# A helical minibinder against an archaeal acylphosphatase

The starting design was a 92-residue minibinder that laid its first helix across an archaeal acylphosphatase. Every structure and outcome described here was computed, and none has been checked by experiment.

Target sequence: MKRVHIFISGIVQGVFFRSNIKEKANKLNLKGFVKNLPNGKVEAIFEGKEENINEILKFCKKGPSGANIKDVEIKEGKVNNEFNSFEVRY

Starting design: SELAEALFRLRDLIDVIPDEYMDFKEEYKDVLSEEDERELKREVQRLIADLKKVVARLERKGASPRELRRARRRYKRKRRRVLRRMRRRILR

The two are predicted to dock like this:
């Protein structure tokens, strides 16, 4: 089990990024959240199996159609079983 | 600032609408035909395109926080109507 906290910058809001992240996170049995920030970034936390986290990070670095990913800042952390589901936060 | 927050919340609807569309699809997956899903998708896409145009116009004219909040309320209502109409159609 692994935990990552990420911040995605670029053209990443208004392009359906967080709904696509939620869909993929659910399919990959990941827990955590995704949120649009007022500064224009997308913030997410993923907890789950390392191979599934690696897969969703690959998607985050590519982004959906219409997105332009400038950077993905990744902070690894200690798993603490904080989440029961994957949620969009507002 | 009040202006920045109002603008963020209005722009955020561009992403909220797809979030709710996906929740709707999951909730009604056992009764939603492919034809009805395509129609809902078209309606959602039109609403998002219209909202993007409105946001761009309001930004260009330097709209006030009150104008931005009013637009947000209007599009929240439009969003509810799209989902309510589809629900009535599939649950007849």
């Amino acid at each position: 089990m692994k935990r990552v906290h990420i911040f995605i910058s670029g053209i990443v809001q208004g392009v359906f990024f967080r709904s696509n992240i939620k869909e993929k996170a659910n399919k990959l049995n990941l827990k955590g959240f995704v949120k649009n920030l007022p500064n224009g970034k997308v913030e997410a936390i993923f907890e789950g199996k390392e191979e599934n986290i690696n897969e969703i990070l690959k998607f985050c670095k590519k982004g959906p159609s219409g997105a332009n990913i400038k950077d993905v800042e990744i902070k690894e952390g200690k798993v603490n079983n904080e989440f029961n589901s994957f949620e969009v936060r507002y | 600032s009040e202006l920045a927050e109002a603008l963020f919340r209005l722009r955020d609807l561009i992403d909220v609408i797809p979030d709710e569309y996906m929740d709707f699809k999951e909730e009604y997956k056992d009764v939603l035909s492919e034809e009805d899903e395509r129609e809902l998708k078209r309606e959602v896409q039109r609403l998002i395109a219209d909202l993007k145009k409105v946001v761009a116009r309001l930004e260009r004219k330097g709209a006030s926080p009150r104008e931005l909040r009013r637009a947000r309320r209007r599009y929240k209502r439009k969003r509810r109507r799209v989902l309510r109409r589809m629900r009535r159609r599939i649950l007849r």

At one end of the interface, binder Phe8 rested on target Asn36, Leu37 and Pro38. In the middle, binder Asp15 hydrogen-bonded to the backbone of the target's Gly14–Phe16 loop, with binder Ile14, Pro18 and the second helix's Ile48 gathered around that loop. Binder Asp12 and Asp19 formed salt bridges with target Arg18, and binder Asp23 paired with target Lys22. Each mutant was compared with the baseline, the best design up to that point.

## The aspartate face and its surroundings

D15E was predicted to weaken binding. Binder Asp15 had hydrogen-bonded to target Asn36 as well as to the backbone of Gly14, Val15 and Phe16, but with glutamate the binder could not be placed reliably. The charge was unchanged, so the extra methylene probably pushed the carboxylate out of position.

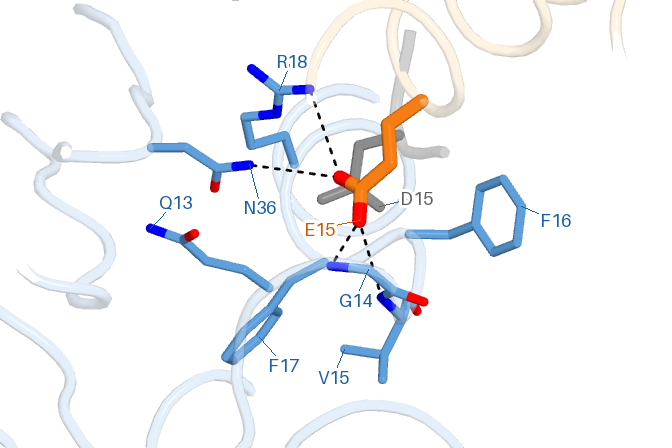
D15E near target Gly14, Val15, Phe16 and Asn36, with the old side chain in gray, the new one in orange and target residues in blue. Each close-up shows one of several predicted models, with close polar atoms joined by dashes; the description keeps to bonds found in a majority of the models.

K41F came out ahead in the prediction and became the baseline. Neither lysine nor phenylalanine at this second-helix position touched the target consistently. Elsewhere, binder Asp15 lost its bond to target Val15, and binder Met22 left target Ser19. The contacts did not explain the gain.

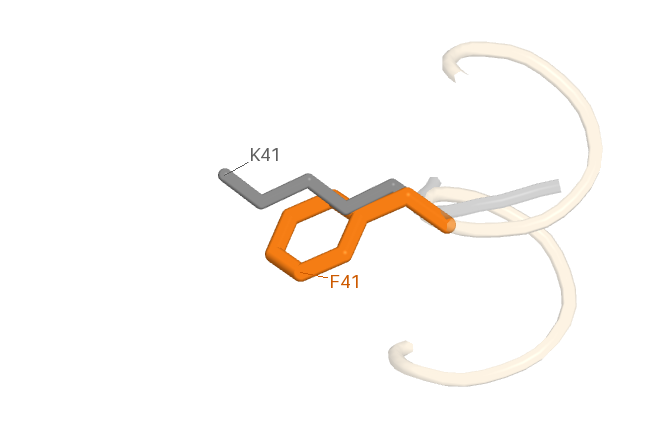
K41F, with no target residue near enough to be drawn.

With F8I, computed binding went down sharply. The binder's ring had covered target Asn36, Leu37 and Pro38, and the mutant gave no dependable complex. Isoleucine is also hydrophobic, but its smaller, branched shape probably could not replace a broad, flat surface.

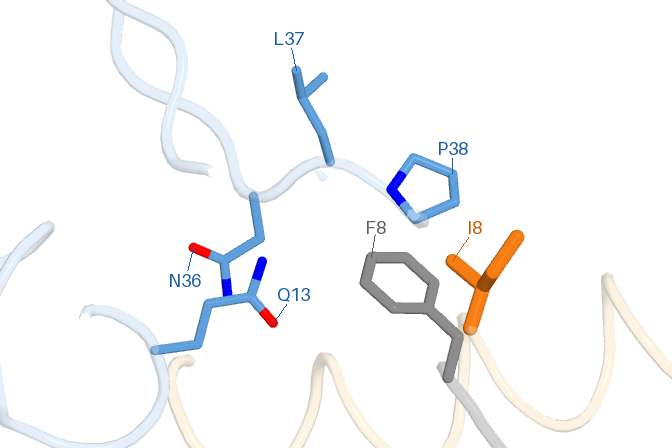
F8I beside target Asn36, Leu37 and Pro38.

D15E/D19Y/D23N/I48E was computed to be highly unfavorable, and its docking was uncertain. It removed the acids paired with target Arg18 and Lys22, put a charge where isoleucine had met target Phe16, and again lengthened binder residue 15. Any of these could have contributed.

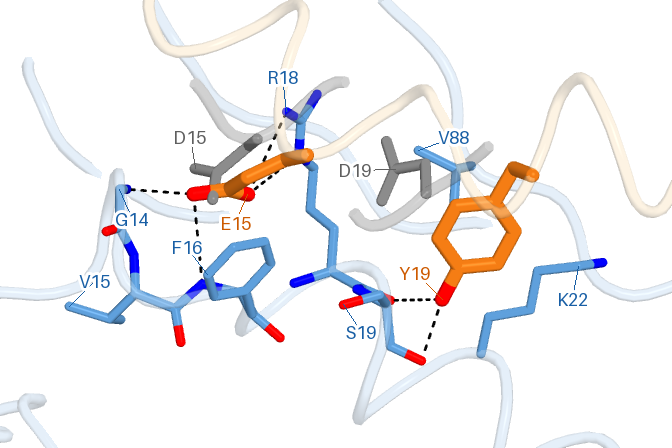
D15E and D19Y among target Gly14, Phe16, Arg18, Lys22 and Val88.

## The flanks at target Tyr90 and Pro38

V16W/E26N was predicted to boost binding, and both edits were carried forward. Binder Trp16 lay against target Tyr90, as valine had, while position 26 had no lasting target contact before or after. Binder Asp19 gained packing against target Arg18, and binder Met22 lost touch with target Glu23. Since the edits came together, neither could claim the credit.

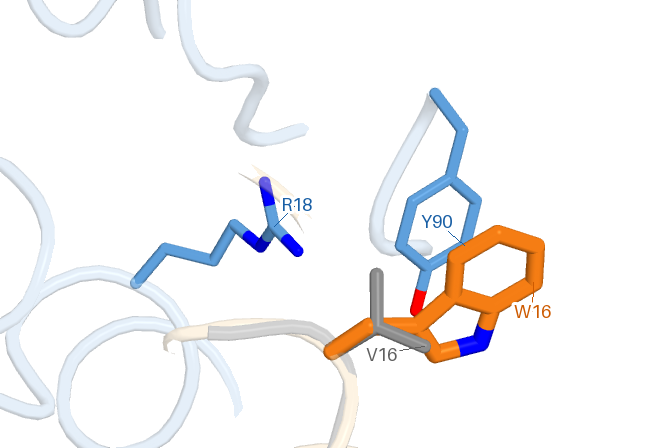
V16W next to target Arg18 and Tyr90.

F8K fell far behind in the prediction. With lysine replacing the ring that had sat on target Asn36, Leu37 and Pro38, no trustworthy binding arrangement emerged. A flexible, charged side chain had now fared poorly here alongside a branched, nonpolar one, suggesting that the patch suited phenylalanine's shape.

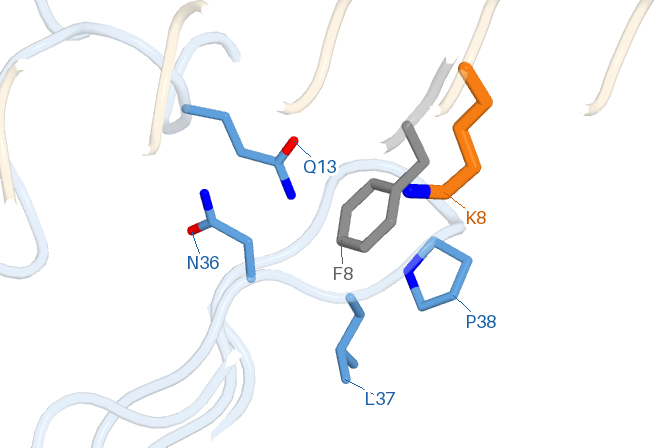
F8K beside target Asn36, Leu37 and Pro38.

## Around the target's Gly14–Phe16 loop

P18Q was predicted to strengthen binding and joined the baseline. Binder Pro18 had simply leaned on target Phe16, whereas glutamine packed against Gly14 and Phe16 and hydrogen-bonded to their backbone. Binder Tyr21 and Met22 also closed in on Phe16, and Met22 regained target Ser19, although binder Asp15 gave up part of its hold on the loop.

Two explanations were plausible. The new hydrogen bonds might have helped, or the helix might have benefited from losing proline, which lacks the backbone NH needed for regular helical bonding.

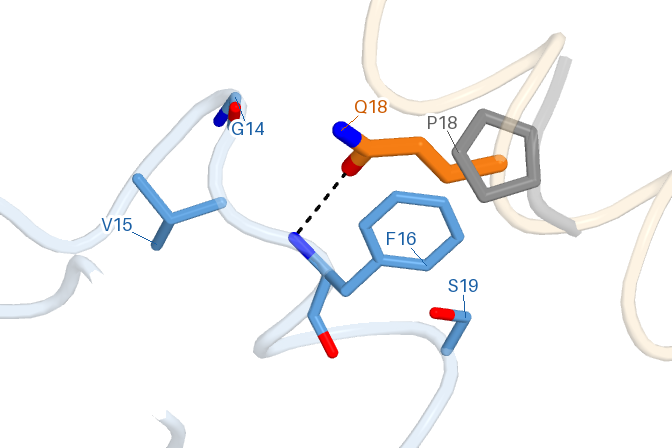
P18Q facing target Gly14, Val15, Phe16 and Ser19.

Computed binding went up with L13S/W16V/D36N/K53R, which became the next baseline. Binder Trp16 had by then only grazed target Arg18 and Tyr90, and the restored valine sat against Tyr90. The other edited positions made no persistent contact with the target. The source of the gain was unclear, but a large ring at position 16 was evidently dispensable.

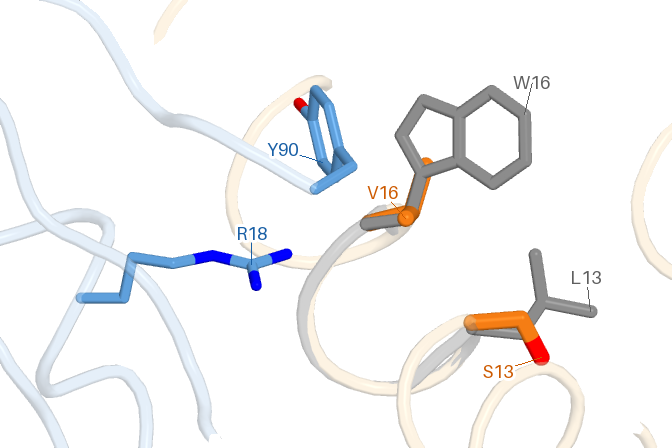
W16V and L13S, with target Arg18 and Tyr90.

S13L/V16R/Q18P/D50Q was predicted to diminish binding greatly. Binder Arg16 still reached target Tyr90, and positions 13 and 50 stayed out of steady contact. Position 18 lost its backbone hydrogen bonds, while binder Tyr21 and Met22 came away from target Phe16. Proline was one suspect and a positive charge near target Arg18 another, but this mutant could not separate them.

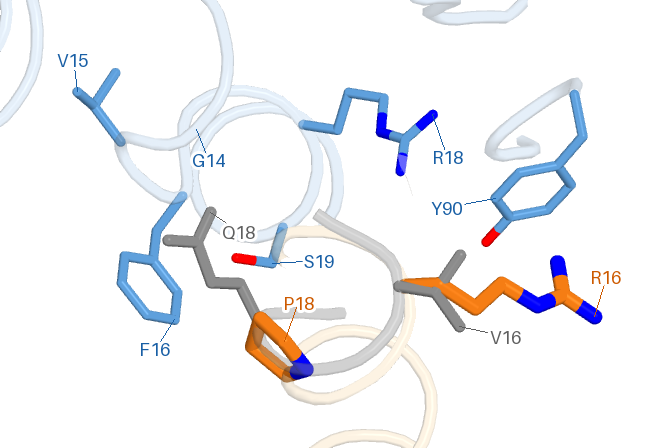
Q18P and V16R near target Gly14, Phe16, Arg18 and Tyr90.

I14N came out behind in the prediction. Binder Ile14 had nestled against target Gly14, a contact that asparagine did not maintain. The binder's second helix loosened too: Ile48 left target Phe16, and Lys52 lost a hydrogen bond it had been making to the Gly14 backbone. Isoleucine's nonpolar bulk may have helped seat both helices around the loop.

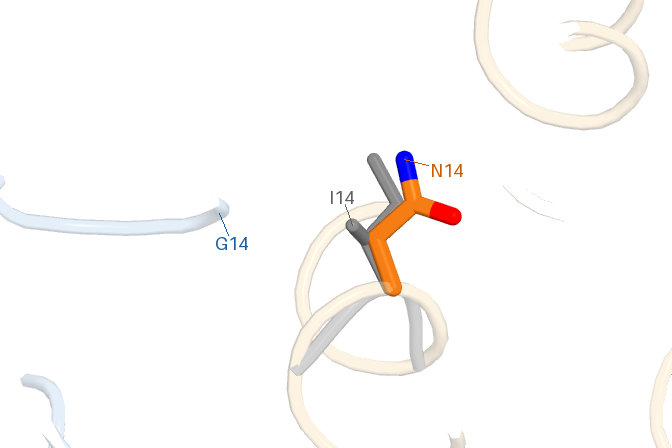
I14N opposite target Gly14.

## Target Arg18 and the neighboring loop

For D12S/I48Y, computed binding dropped steeply, and the binder's placement was unreliable. Binder Asp12 had engaged target Arg18 and Asn36, while binder Ile48 had touched target Phe16. Serine cannot form a salt bridge, and tyrosine may have crowded the loop, but neither edit was tested alone.

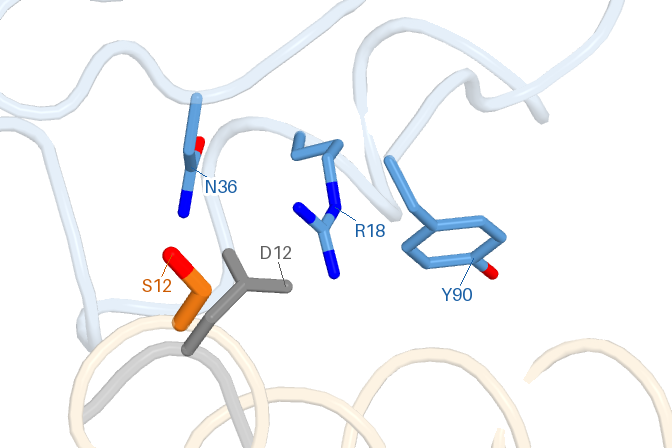
D12S, overlaid on the earlier design's pose, with target Arg18, Asn36 and Tyr90.

D19N was computed to be strongly unfavorable. The binder's new asparagine kept the hydrogen bond to target Tyr90 and picked up contacts with target Ser19 and Val88, but the salt bridge to Arg18 was gone. Binder Asp15 paired with that arginine instead, and binder Lys52 lost its bond to target Gly14. Because asparagine and aspartate are nearly the same size, the result pointed to a need for negative charge at this particular position.

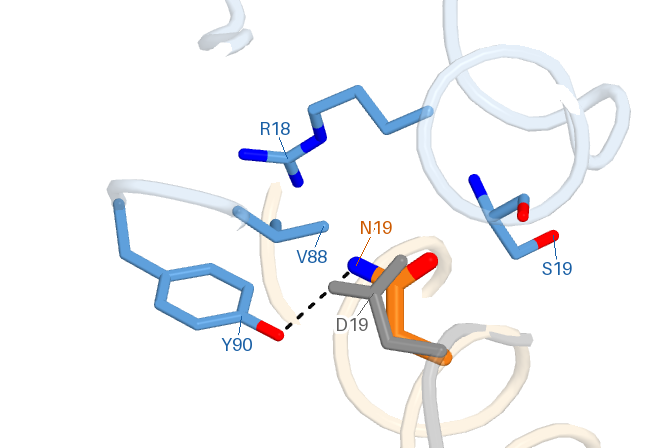
D19N among target Arg18, Ser19, Val88 and Tyr90.

Q18A left predicted binding about the same, so the baseline kept glutamine. Alanine still touched target Phe16 but made no hydrogen bonds to the loop. Those bonds therefore seemed to add little, and the earlier gain from P18Q more likely came from removing proline.

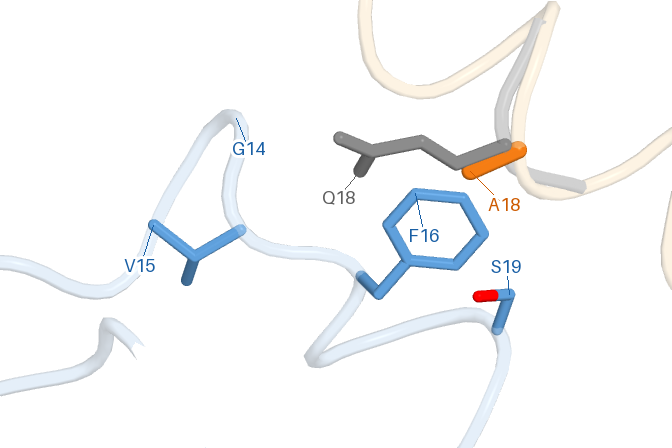
Q18A facing target Gly14, Val15, Phe16 and Ser19.

F8W/D12K/D15E/D23N was predicted to weaken binding severely and yielded no convincing complex. It enlarged the ring beside target Pro38, reversed a charge facing target Arg18, lengthened the acid at the loop and neutralized the partner of target Lys22. The blame could not be divided among them.

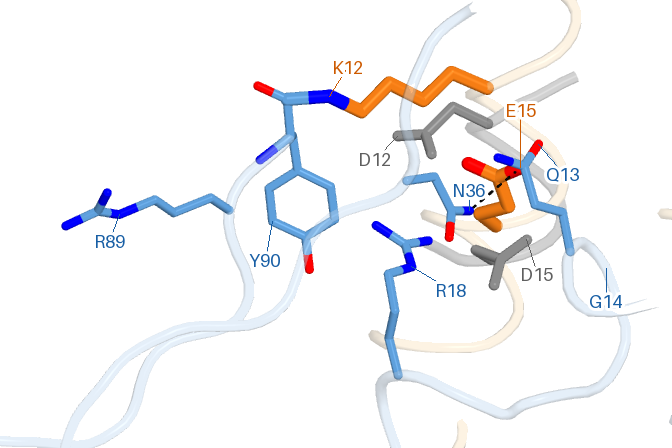
D15E and D12K near target Gly14, Arg18, Asn36 and Tyr90.

Q18P alone sent computed binding down. Proline kept contact with target Phe16 and lost the loop hydrogen bonds, just as alanine had. Unlike alanine, it also cost binder Tyr21 and Met22 their packing on Phe16. That difference supported the idea that proline disturbed how the next helical turn met the target.

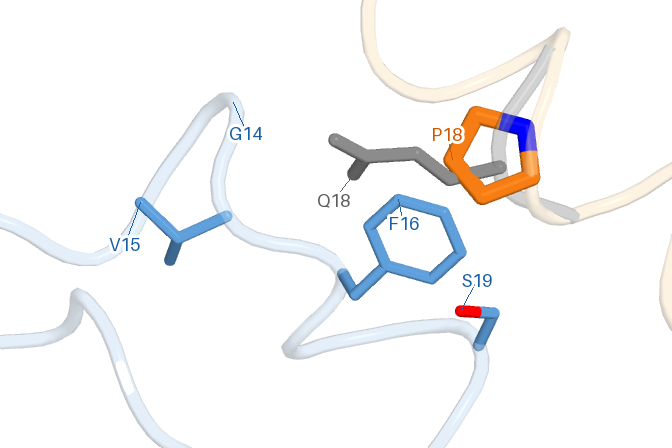
Q18P facing target Gly14, Val15, Phe16 and Ser19.

Q18P/N36D/F41K/Q45M was computed to be unfavorable. Binder Met45 settled against target Phe16, which Gln45 had only brushed, while binder positions 36 and 41 remained without stable contacts. Proline again coincided with binder Tyr21 and Met22 leaving Phe16, and whatever methionine contributed did not offset the other edits.

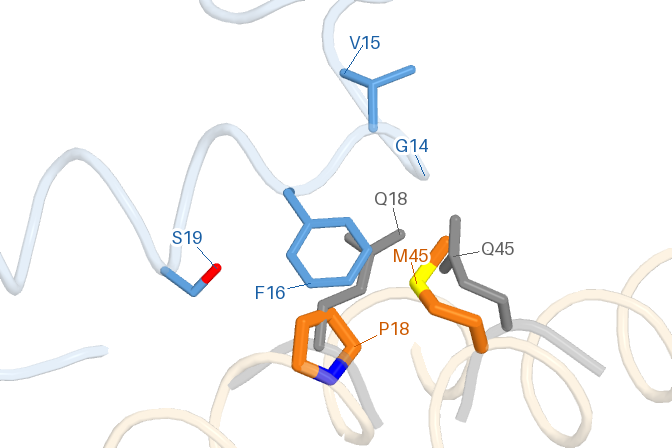
Q18P and Q45M around target Gly14, Val15, Phe16 and Ser19.

## The interface as a whole

The best design was the baseline established by L13S/W16V/D36N/K53R, which came out far ahead of the start in the prediction and had a confidently modelled interface. With position 16 back at valine, its net edits were L13S/P18Q/E26N/D36N/K41F/K53R.

Final design: SELAEALFRLRDSIDVIQDEYMDFKNEYKDVLSEENERELFREVQRLIADLKRVVARLERKGASPRELRRARRRYKRKRRRVLRRMRRRILR

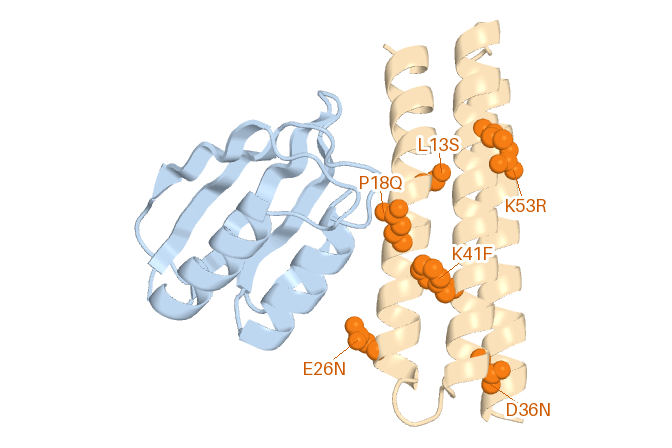
The final complex, with the target in pale blue, the binder in pale orange and side chains that differ from the start as orange spheres.

Against this target, the predictions favored a helix with an acidic face and well-fitted nonpolar contacts. The clearest preferences on the binder were phenylalanine at 8 for the target's Asn36–Pro38 patch, nonpolar isoleucine at 14 against target Gly14, a short aspartate at 15 for the loop backbone and target Asn36, and a negative charge at 19 for target Arg18. Binder Asp12 and Asp23 supplied further salt bridges and Ile48 met target Phe16, though these were only edited in combinations.

Binder position 18 accepted glutamine or alanine, both helix-friendly residues that left binder Tyr21 and Met22 against target Phe16, and valine sufficed at 16 beside target Tyr90. The predictions argued against proline at 18, isoleucine or lysine at 8, asparagine at 14 or 19, and even the seemingly mild change to glutamate at 15.